The target is a DUF6314 family protein from Planktotalea sp.

Target sequence: MTVSTSNFLGHWQIERTIDDVLSQSGAVFAGTASISRNIPHWIYAEVGTLTMAGSKPMMAERQYLWRPDENGFDIFFSDERFFHRLTLSGQTQAAHWCDPDQYDVIYDFTDFPQWKSTWRVTGPRKNYVMHSMFSRA

Starting binder sequence: MKKKLTLEEIFERLERFLKNFKFVYRLSSDPSTFKVSTSSPYEAYRDVVRDLLDNSDDPEEARKVIREFYEKHREDFEKILKT

Modelled complex:
Amino acid sequence: MTVSTSNFLGHWQIERTIDDVLSQSGAVFAGTASISRNIPHWIYAEVGTLTMAGSKPMMAERQYLWRPDENGFDIFFSDERFFHRLTLSGQTQAAHWCDPDQYDVIYDFTDFPQWKSTWRVTGPRKNYVMHSMFSRA
Amino acid sequence: MKKKLTLEEIFERLERFLKNFKFVYRLSSDPSTFKVSTSSPYEAYRDVVRDLLDNSDDPEEARKVIREFYEKHREDFEKILKT
Repeated sequence: MTVSTSNFLGHWQIERTIDDVLSQSGAVFAGTASISRNIPHWIYAEVGTLTMAGSKPMMAERQYLWRPDENGFDIFFSDERFFHRLTLSGQTQAAHWCDPDQYDVIYDFTDFPQWKSTWRVTGPRKNYVMHSMFSRA
Repeated sequence: MKKKLTLEEIFERLERFLKNFKFVYRLSSDPSTFKVSTSSPYEAYRDVVRDLLDNSDDPEEARKVIREFYEKHREDFEKILKT
């Protein structure tokens, strides 16, 4: 692996599609993320617009806490509950159980600094896939 | 649009709006999710209603269909438009 955690610092352009099986609807997100040093965690913050067919764009944002180590990041929600681990290794997988929903992710760093994530969220009232592509801003 | 909308097409567009924004609501309640501006869903609904009325052969009947659809799904609309 030639990618280190410090290579993630800075600003990223995001192109994302979200496909919801339950409503048979989709959305497109376009925006930016910043990953910045902070004590005691690095801050991942994204902001952009979410657009669904036939609707005006809506502002959307989200934030996570990223804690680096030598092999990747432990990722937490803003209230410091553990979410999942991102391991810097070509193409990697992680999962998170938030009863009653299952969150599965595949990360792909093989073309870094372009990198991708694919989330699948499944549960009694959730079934959607989220594809994100990150590129340097 | 050049074509005028039938009442069936108006109903279908209302169903699509509701389906789309129920999905947005689910995303907003998800721990991995977005905070979405509540003013944007209201503007989207207002714009949909305006377009339906402007493109209807019978705006009075279209208003009736729109109102009845809203009342049938009031709880869902109130969640969506308040977020």

All structures and binding outcomes here are computed, and none has been tested by experiment.

## Candidate 1

If the binder is edited by p.Asn20Glu + p.Phe34Gln + p.Ser37Glu + p.Arg46Val, it is predicted to bind less strongly. In the starting binder, Phe34 rests against the target's Arg16, Ile18, Phe29, Ala60 and Met130, a largely hydrophobic patch. Binder Asn20 hydrogen-bonds to the backbone of target Ala53, binder Ser37 pairs backbone to backbone with target Met59, and binder Arg46 has no stable partner. The variant has no reliable modeled position. Polar glutamine plausibly suits the patch poorly, though no swap is isolated. The starting binder remains the running best.

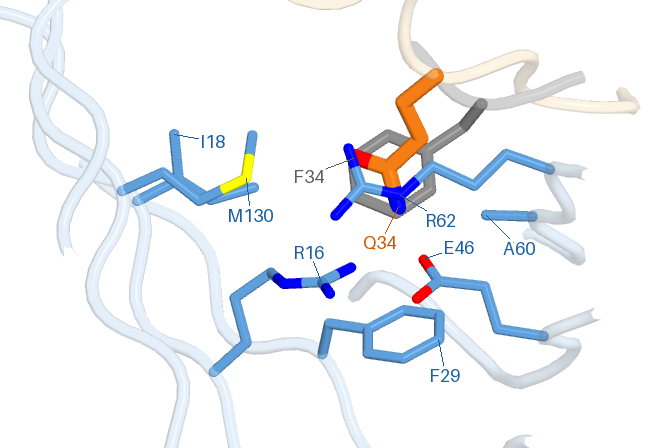
Binder swap p.Phe34Gln near target Ile18, Phe29, Ala60 and Met130, with the old side chain gray, the new one orange and target residues blue. In every panel, a dashed line is a polar contact in that particular model; the description keeps to bonds found in a majority of the models.

## Candidate 2

The combination p.Phe23Leu + p.Ser32Thr + p.Phe34Leu + p.Arg50Glu improves predicted binding. Binder Leu23 lies against target Asp20 and Gly26, where phenylalanine met Ile18, Asp20 and Met52. Binder Thr32 keeps the backbone hydrogen bond to target Tyr64 and the packing against Phe83 and Tyr103, but loses the bond to Arg62. Binder Leu34 touches target Phe29, Ala60 and Arg62, while binder position 50 stays out of the interface.

Elsewhere, binder Arg26 now reaches target Leu22 and Lys126. Leucines may let the binder seat better while preserving hydrophobic character, but the credit is shared. All four swaps carry forward.

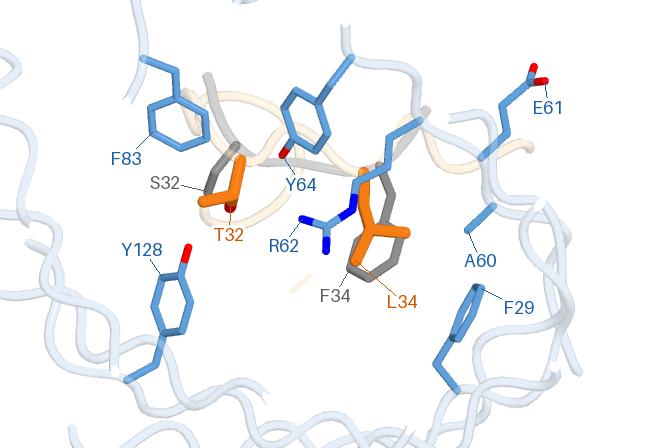
Binder swaps p.Phe34Leu and p.Ser32Thr with target Phe29, Ala60, Arg62, Tyr64 and Phe83.

## Candidate 3

The p.Val24Thr + p.Leu27Asn form is expected to grip the target far less tightly. Both swaps lie in the binder's first helix, where Val24 covers target Met52 and Leu27 sits against target Ile18 and Tyr128. The replacements are similar in size but polar, and no dependable complex emerges. Burying polar groups without hydrogen-bond partners is a likely cost. Neither swap is kept.

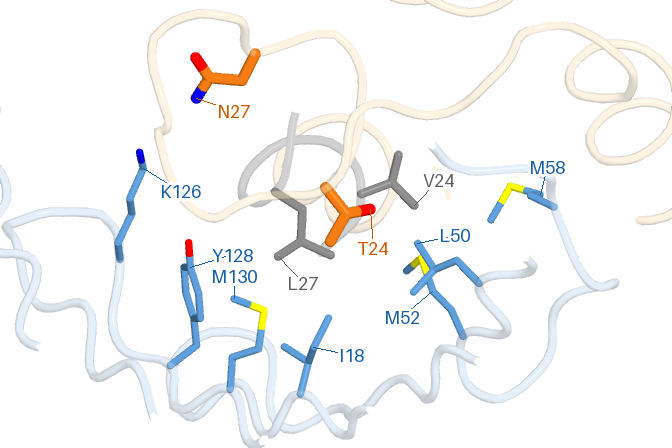
Binder swaps p.Val24Thr and p.Leu27Asn with target Ile18, Met52, Met58 and Tyr128.

## Candidate 4

With p.Asn20Lys + p.Asp30Asn + p.Leu34Lys + p.Lys35Arg, predicted affinity falls steeply. In the running best, binder Asn20 hydrogen-bonds to target Ala53 and Ser55, binder Asp30 forms a salt bridge with target Lys126, and binder Lys35 pairs its backbone with target Glu61. The variant's placement is uncertain. Lysine at binder position 34 would bring positive charge to a hydrophobic site beside target Arg62, one of several possible causes. The set is dropped.

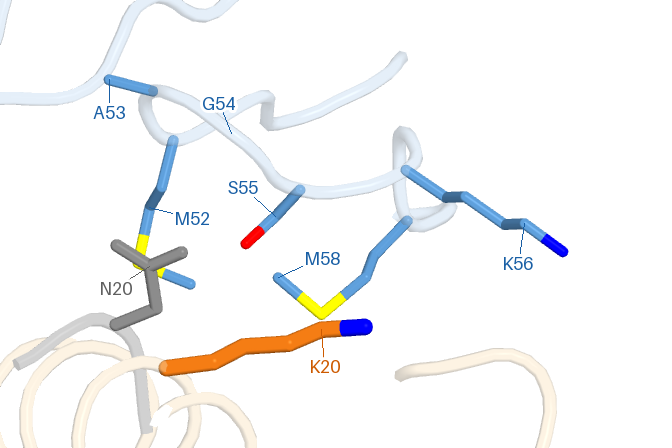
Binder swap p.Asn20Lys with target Met52, Ala53, Ser55 and Lys56.

## Candidate 5

Against the running best, p.Lys19Arg likely ties on predicted binding. Both side chains reach from the binder's first helix to target Ser23. Each is long and positively charged, and arginine finds no new partner, which may explain the tie. Lys19 stays.

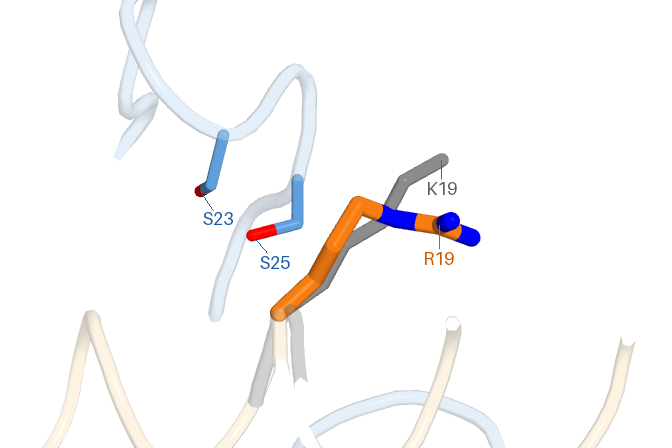
Binder swap p.Lys19Arg with target Ser23 and Ser25.

## Candidate 6

The modeled interaction between the target and the p.Leu27Val + p.Pro31Leu variant suffers. Binder Leu27 normally meets target Ile18 and Tyr128, while Pro31, in the following loop, nestles against target Phe77 and Cys98. The variant cannot be placed reliably. Both replacements are hydrophobic, so shape may be the issue: valine has less reach, and leucine lacks proline's backbone constraint. Neither is retained.

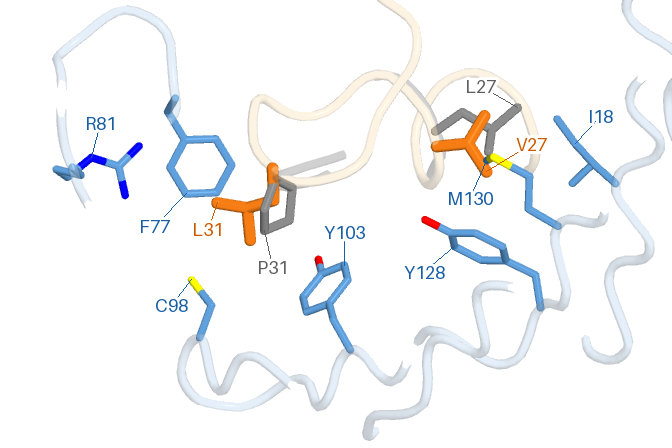
Binder swaps p.Pro31Leu and p.Leu27Val with target Ile18, Phe77, Cys98 and Tyr128.

## Candidate 7

If the binder's loop is edited by p.Asp30Pro + p.Thr33Lys, it is predicted to bind much more strongly. Binder Asp30 had a hydrogen bond to target Tyr103 and a salt bridge with Lys126. Pro30 gives these up and accepts a hydrogen bond from target Lys126 through its backbone. Binder Lys33, like threonine before it, only grazes target Glu61 and Arg62, although binder Lys35 now packs against that glutamate.

The contacts hardly explain so large a gain. Consecutive prolines may hold the loop in a suitable shape, but neither swap is tested alone. Both join the running best.

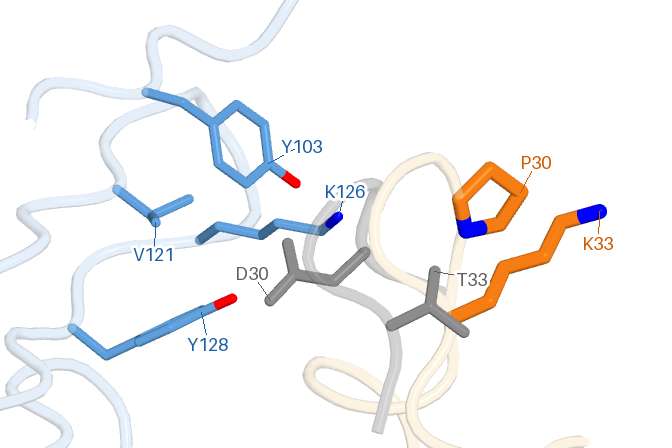
Binder swaps p.Asp30Pro and p.Thr33Lys with target Tyr103, Lys126 and Tyr128.

## Candidate 8

The set p.Arg16Leu + p.Val24Ala + p.Pro31Gln + p.Asp47Leu greatly weakens predicted binding. Binder Arg16 only skims target Ala53 and Gly54, but the other positions have clear roles. Binder Val24 covers target Met52, binder Pro31 fits against target Phe77, Cys98 and Tyr103, and Asp47 in the binder's second helix forms a salt bridge with target Lys56. No trustworthy arrangement results. Reduced packing, a looser loop and the lost charge pair could each contribute. The set is discarded.

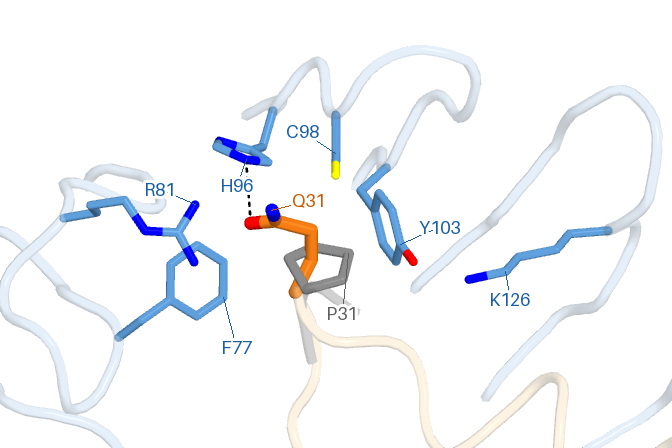
Binder swap p.Pro31Gln with target Phe77, His96, Cys98 and Tyr103.

## Candidate 9

The p.Val24Ile + p.Leu34Phe form is predicted to grip the target less tightly. Binder Ile24 extends beyond target Met52 to Met58. Binder Phe34 adds target Phe29 and Leu50 to leucine's contacts with Ala60 and Arg62, and binder Arg16 settles against target Ala53. This broader packing does not explain the decline, though the extra bulk may strain the fit. Val24 and Leu34 stay.

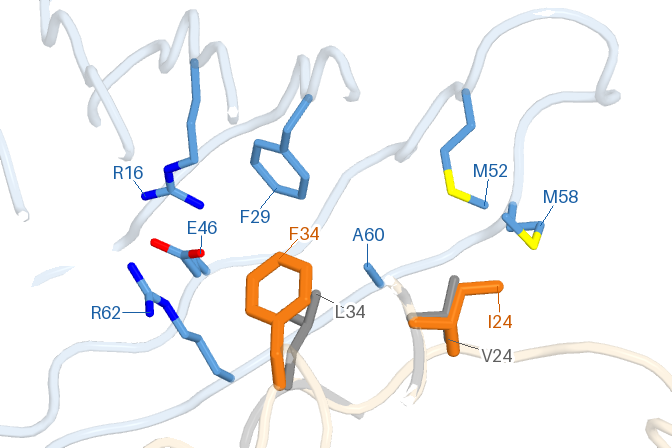
Binder swaps p.Leu34Phe and p.Val24Ile with target Phe29, Met52, Met58, Ala60 and Arg62.

## Candidate 10

When p.Leu27Phe alone modifies the binder, its computed affinity falls sharply. Leucine at this position fits against target Ile18 and Tyr128, whereas the phenylalanine variant has no credible placement. Hydrophobicity is preserved, so the larger, rigid ring probably fits badly. Together with the earlier asparagine and valine candidates, this suggests a site selective for leucine's shape. Leu27 is retained.

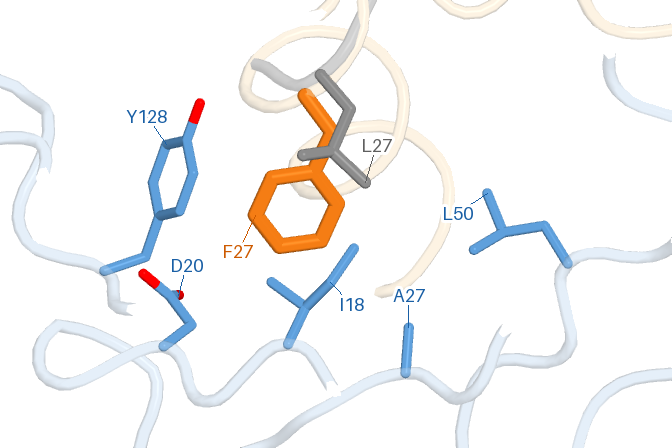
Binder swap p.Leu27Phe with target Ile18, Asp20, Leu50 and Tyr128.

## Candidate 11

Against the running best, p.Pro31Ser likely loses on predicted binding, and by a wide margin. Binder Ser31 still touches target Phe77 but leaves Cys98 and Tyr103. The effect spreads: binder Pro30 loses its hydrogen bond to target Lys126, binder Asn20 loses its bond to target Ala53, and binder Leu23 shifts from target Gly26 to Met52. Proline seems to provide both a nonpolar surface and a loop shape that positions other contacts, consistent with the leucine and glutamine candidates. Pro31 stays.

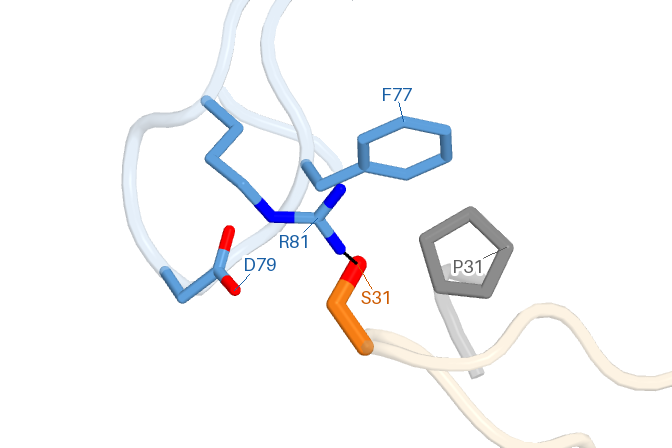
Binder swap p.Pro31Ser with target Phe77, Asp79 and Arg81, the old binder overlaid on the new pose.

## Candidate 12

The predicted interaction with the p.Arg16Ser + p.Phe21Val + p.Arg26Tyr + p.Val36Ala variant suffers badly. Binder Phe21 and Val36 both lean on target Met58, and both become smaller. Binder Arg26 gives up the charge that pairs with target Asp20, while binder Arg16 has little contact to lose. The model cannot settle the variant on the target. Thinner cover over Met58 is one possible cause among these simultaneous changes. None carries forward.

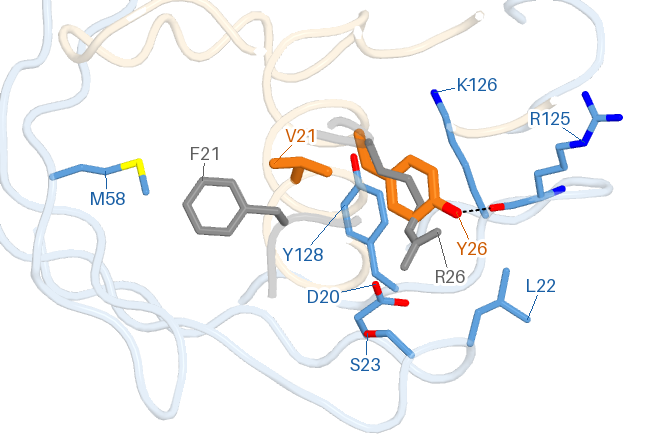
Binder swaps p.Arg26Tyr and p.Phe21Val with target Asp20, Met58, Lys126 and Tyr128.

## Candidate 13

If the binder is edited by p.Arg26Tyr alone, it is expected to bind far less strongly. Binder Arg26 pairs with target Asp20 and lies along Leu22 and Lys126; tyrosine instead rests on target Arg125 and Lys126. In the binder's loop, Ser29 and Pro30 lose their hydrogen bonds to that lysine, and Thr32 leaves target Phe83. The bulky ring may disturb how the loop seats. This swap could also account for much of candidate 12's decline, and it is not kept.

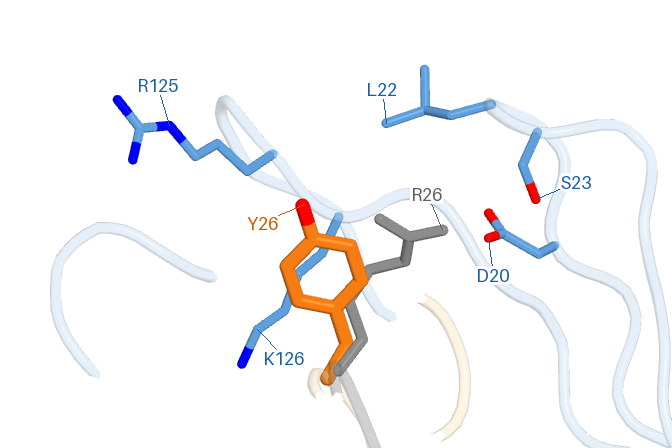
Binder swap p.Arg26Tyr with target Asp20, Leu22, Arg125 and Lys126.

## Candidate 14

The pair p.Arg26Val + p.Pro41Ala improves predicted binding. Binder Val26 forgoes the salt bridge with target Asp20 and tucks against Lys126 and Tyr128. The bridge therefore appears dispensable, which points to shape as tyrosine's problem.

In the binder's second helix, Ala41 brushes target Met58, where proline made no lasting contact. Nearby, binder Ser40 gains a hydrogen bond to the backbone of target Met59, and binder Ala44 meets target Met58. Binder Leu23 also reaches target Met52. Removing proline may let the helix settle closer, but either swap could drive the gain. Both carry forward.

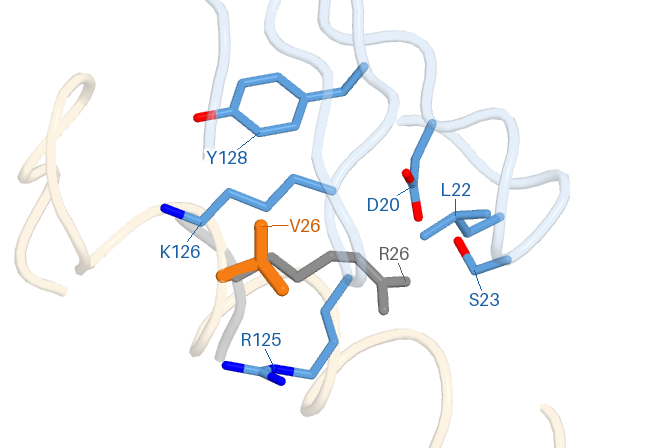
Binder swap p.Arg26Val with target Asp20, Lys126 and Tyr128.

## Candidate 15

The p.Leu34Asn + p.Ser40Arg form is predicted to grip the target far less tightly. Binder Leu34 packs against target Ala60 and Arg62, and binder Ser40 lies close to target Met58 while bonding to the Met59 backbone. No reliable complex is obtained. Asparagine may be too polar for its site, as glutamine and lysine may have been, and arginine may be too large to replace serine. Both are dropped.

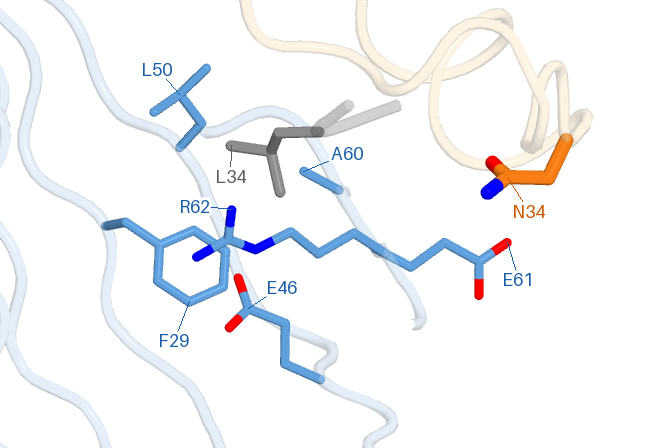
Binder swap p.Leu34Asn with target Phe29, Ala60 and Arg62, the variant overlaid on the earlier design's pose.

## Candidate 16

With p.Tyr25Ala, the binder's predicted affinity rises. Neither side chain at this first-helix position makes steady contact with the target, but binder Phe21 regains its packing against target Met58. The effect is presumably indirect: alanine favors helices, and removing the ring may let neighboring side chains adjust. The swap is kept.

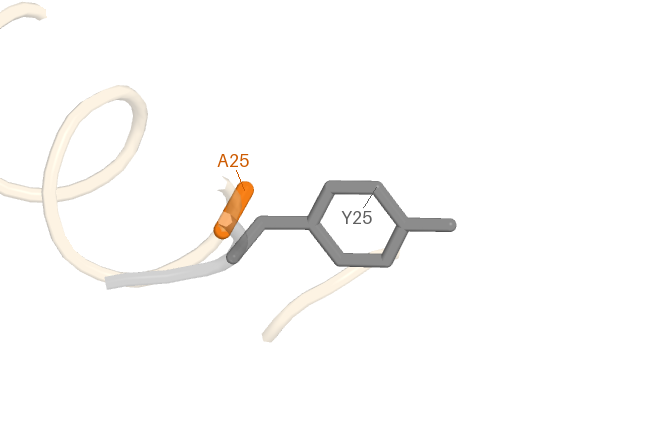
Binder swap p.Tyr25Ala, with no target residue near enough to be drawn.

## What the predictions favor

Candidate 16 is the best design overall, with a confidently modeled interface and predicted binding far stronger than at the start. It carries p.Phe23Leu + p.Tyr25Ala + p.Arg26Val + p.Asp30Pro + p.Ser32Thr + p.Thr33Lys + p.Phe34Leu + p.Pro41Ala + p.Arg50Glu.

Final binder sequence: MKKKLTLEEIFERLERFLKNFKLVAVLSSPPTKLKVSTSSAYEAYRDVVEDLLDNSDDPEEARKVIREFYEKHREDFEKILKT

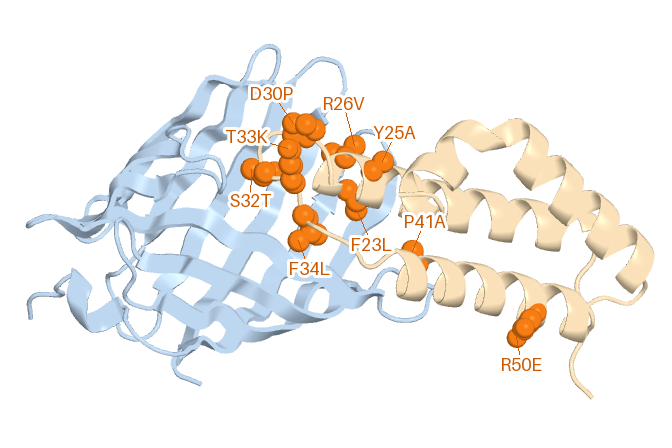
The final complex, with the target pale blue, the binder pale orange and side chains that differ from the start as orange spheres.

Along the binder's first helix, the predictions favor moderately sized aliphatic side chains: Leu23 and Val24 over target Met52, Val26 against target Lys126 and Tyr128, and especially Leu27 against target Ile18 and Tyr128. Binder Asn20 adds hydrogen bonds to target Ala53 and Ser55.

In the binder's loop, they favor Pro30 and Pro31, the latter against target Phe77, Cys98 and Tyr103, followed by Thr32 against target Phe83 and Leu34 against target Ala60 and Arg62. The backbones of binder Lys35 and Ser37 pair with target Glu61 and Met59. Binder Phe21, Val36 and the small Ser40 and Ala44 surround target Met58, while binder Asp47 complements target Lys56.

The clearest things to avoid are tyrosine at binder position 26, phenylalanine at 27 and the loss of Pro31. Polar residues at 24, 27 and 34 also appear unfavorable, though they occur only in combined swaps. Overall, the predictions reward close fit and a well-shaped loop over added bulk or the preservation of every salt bridge.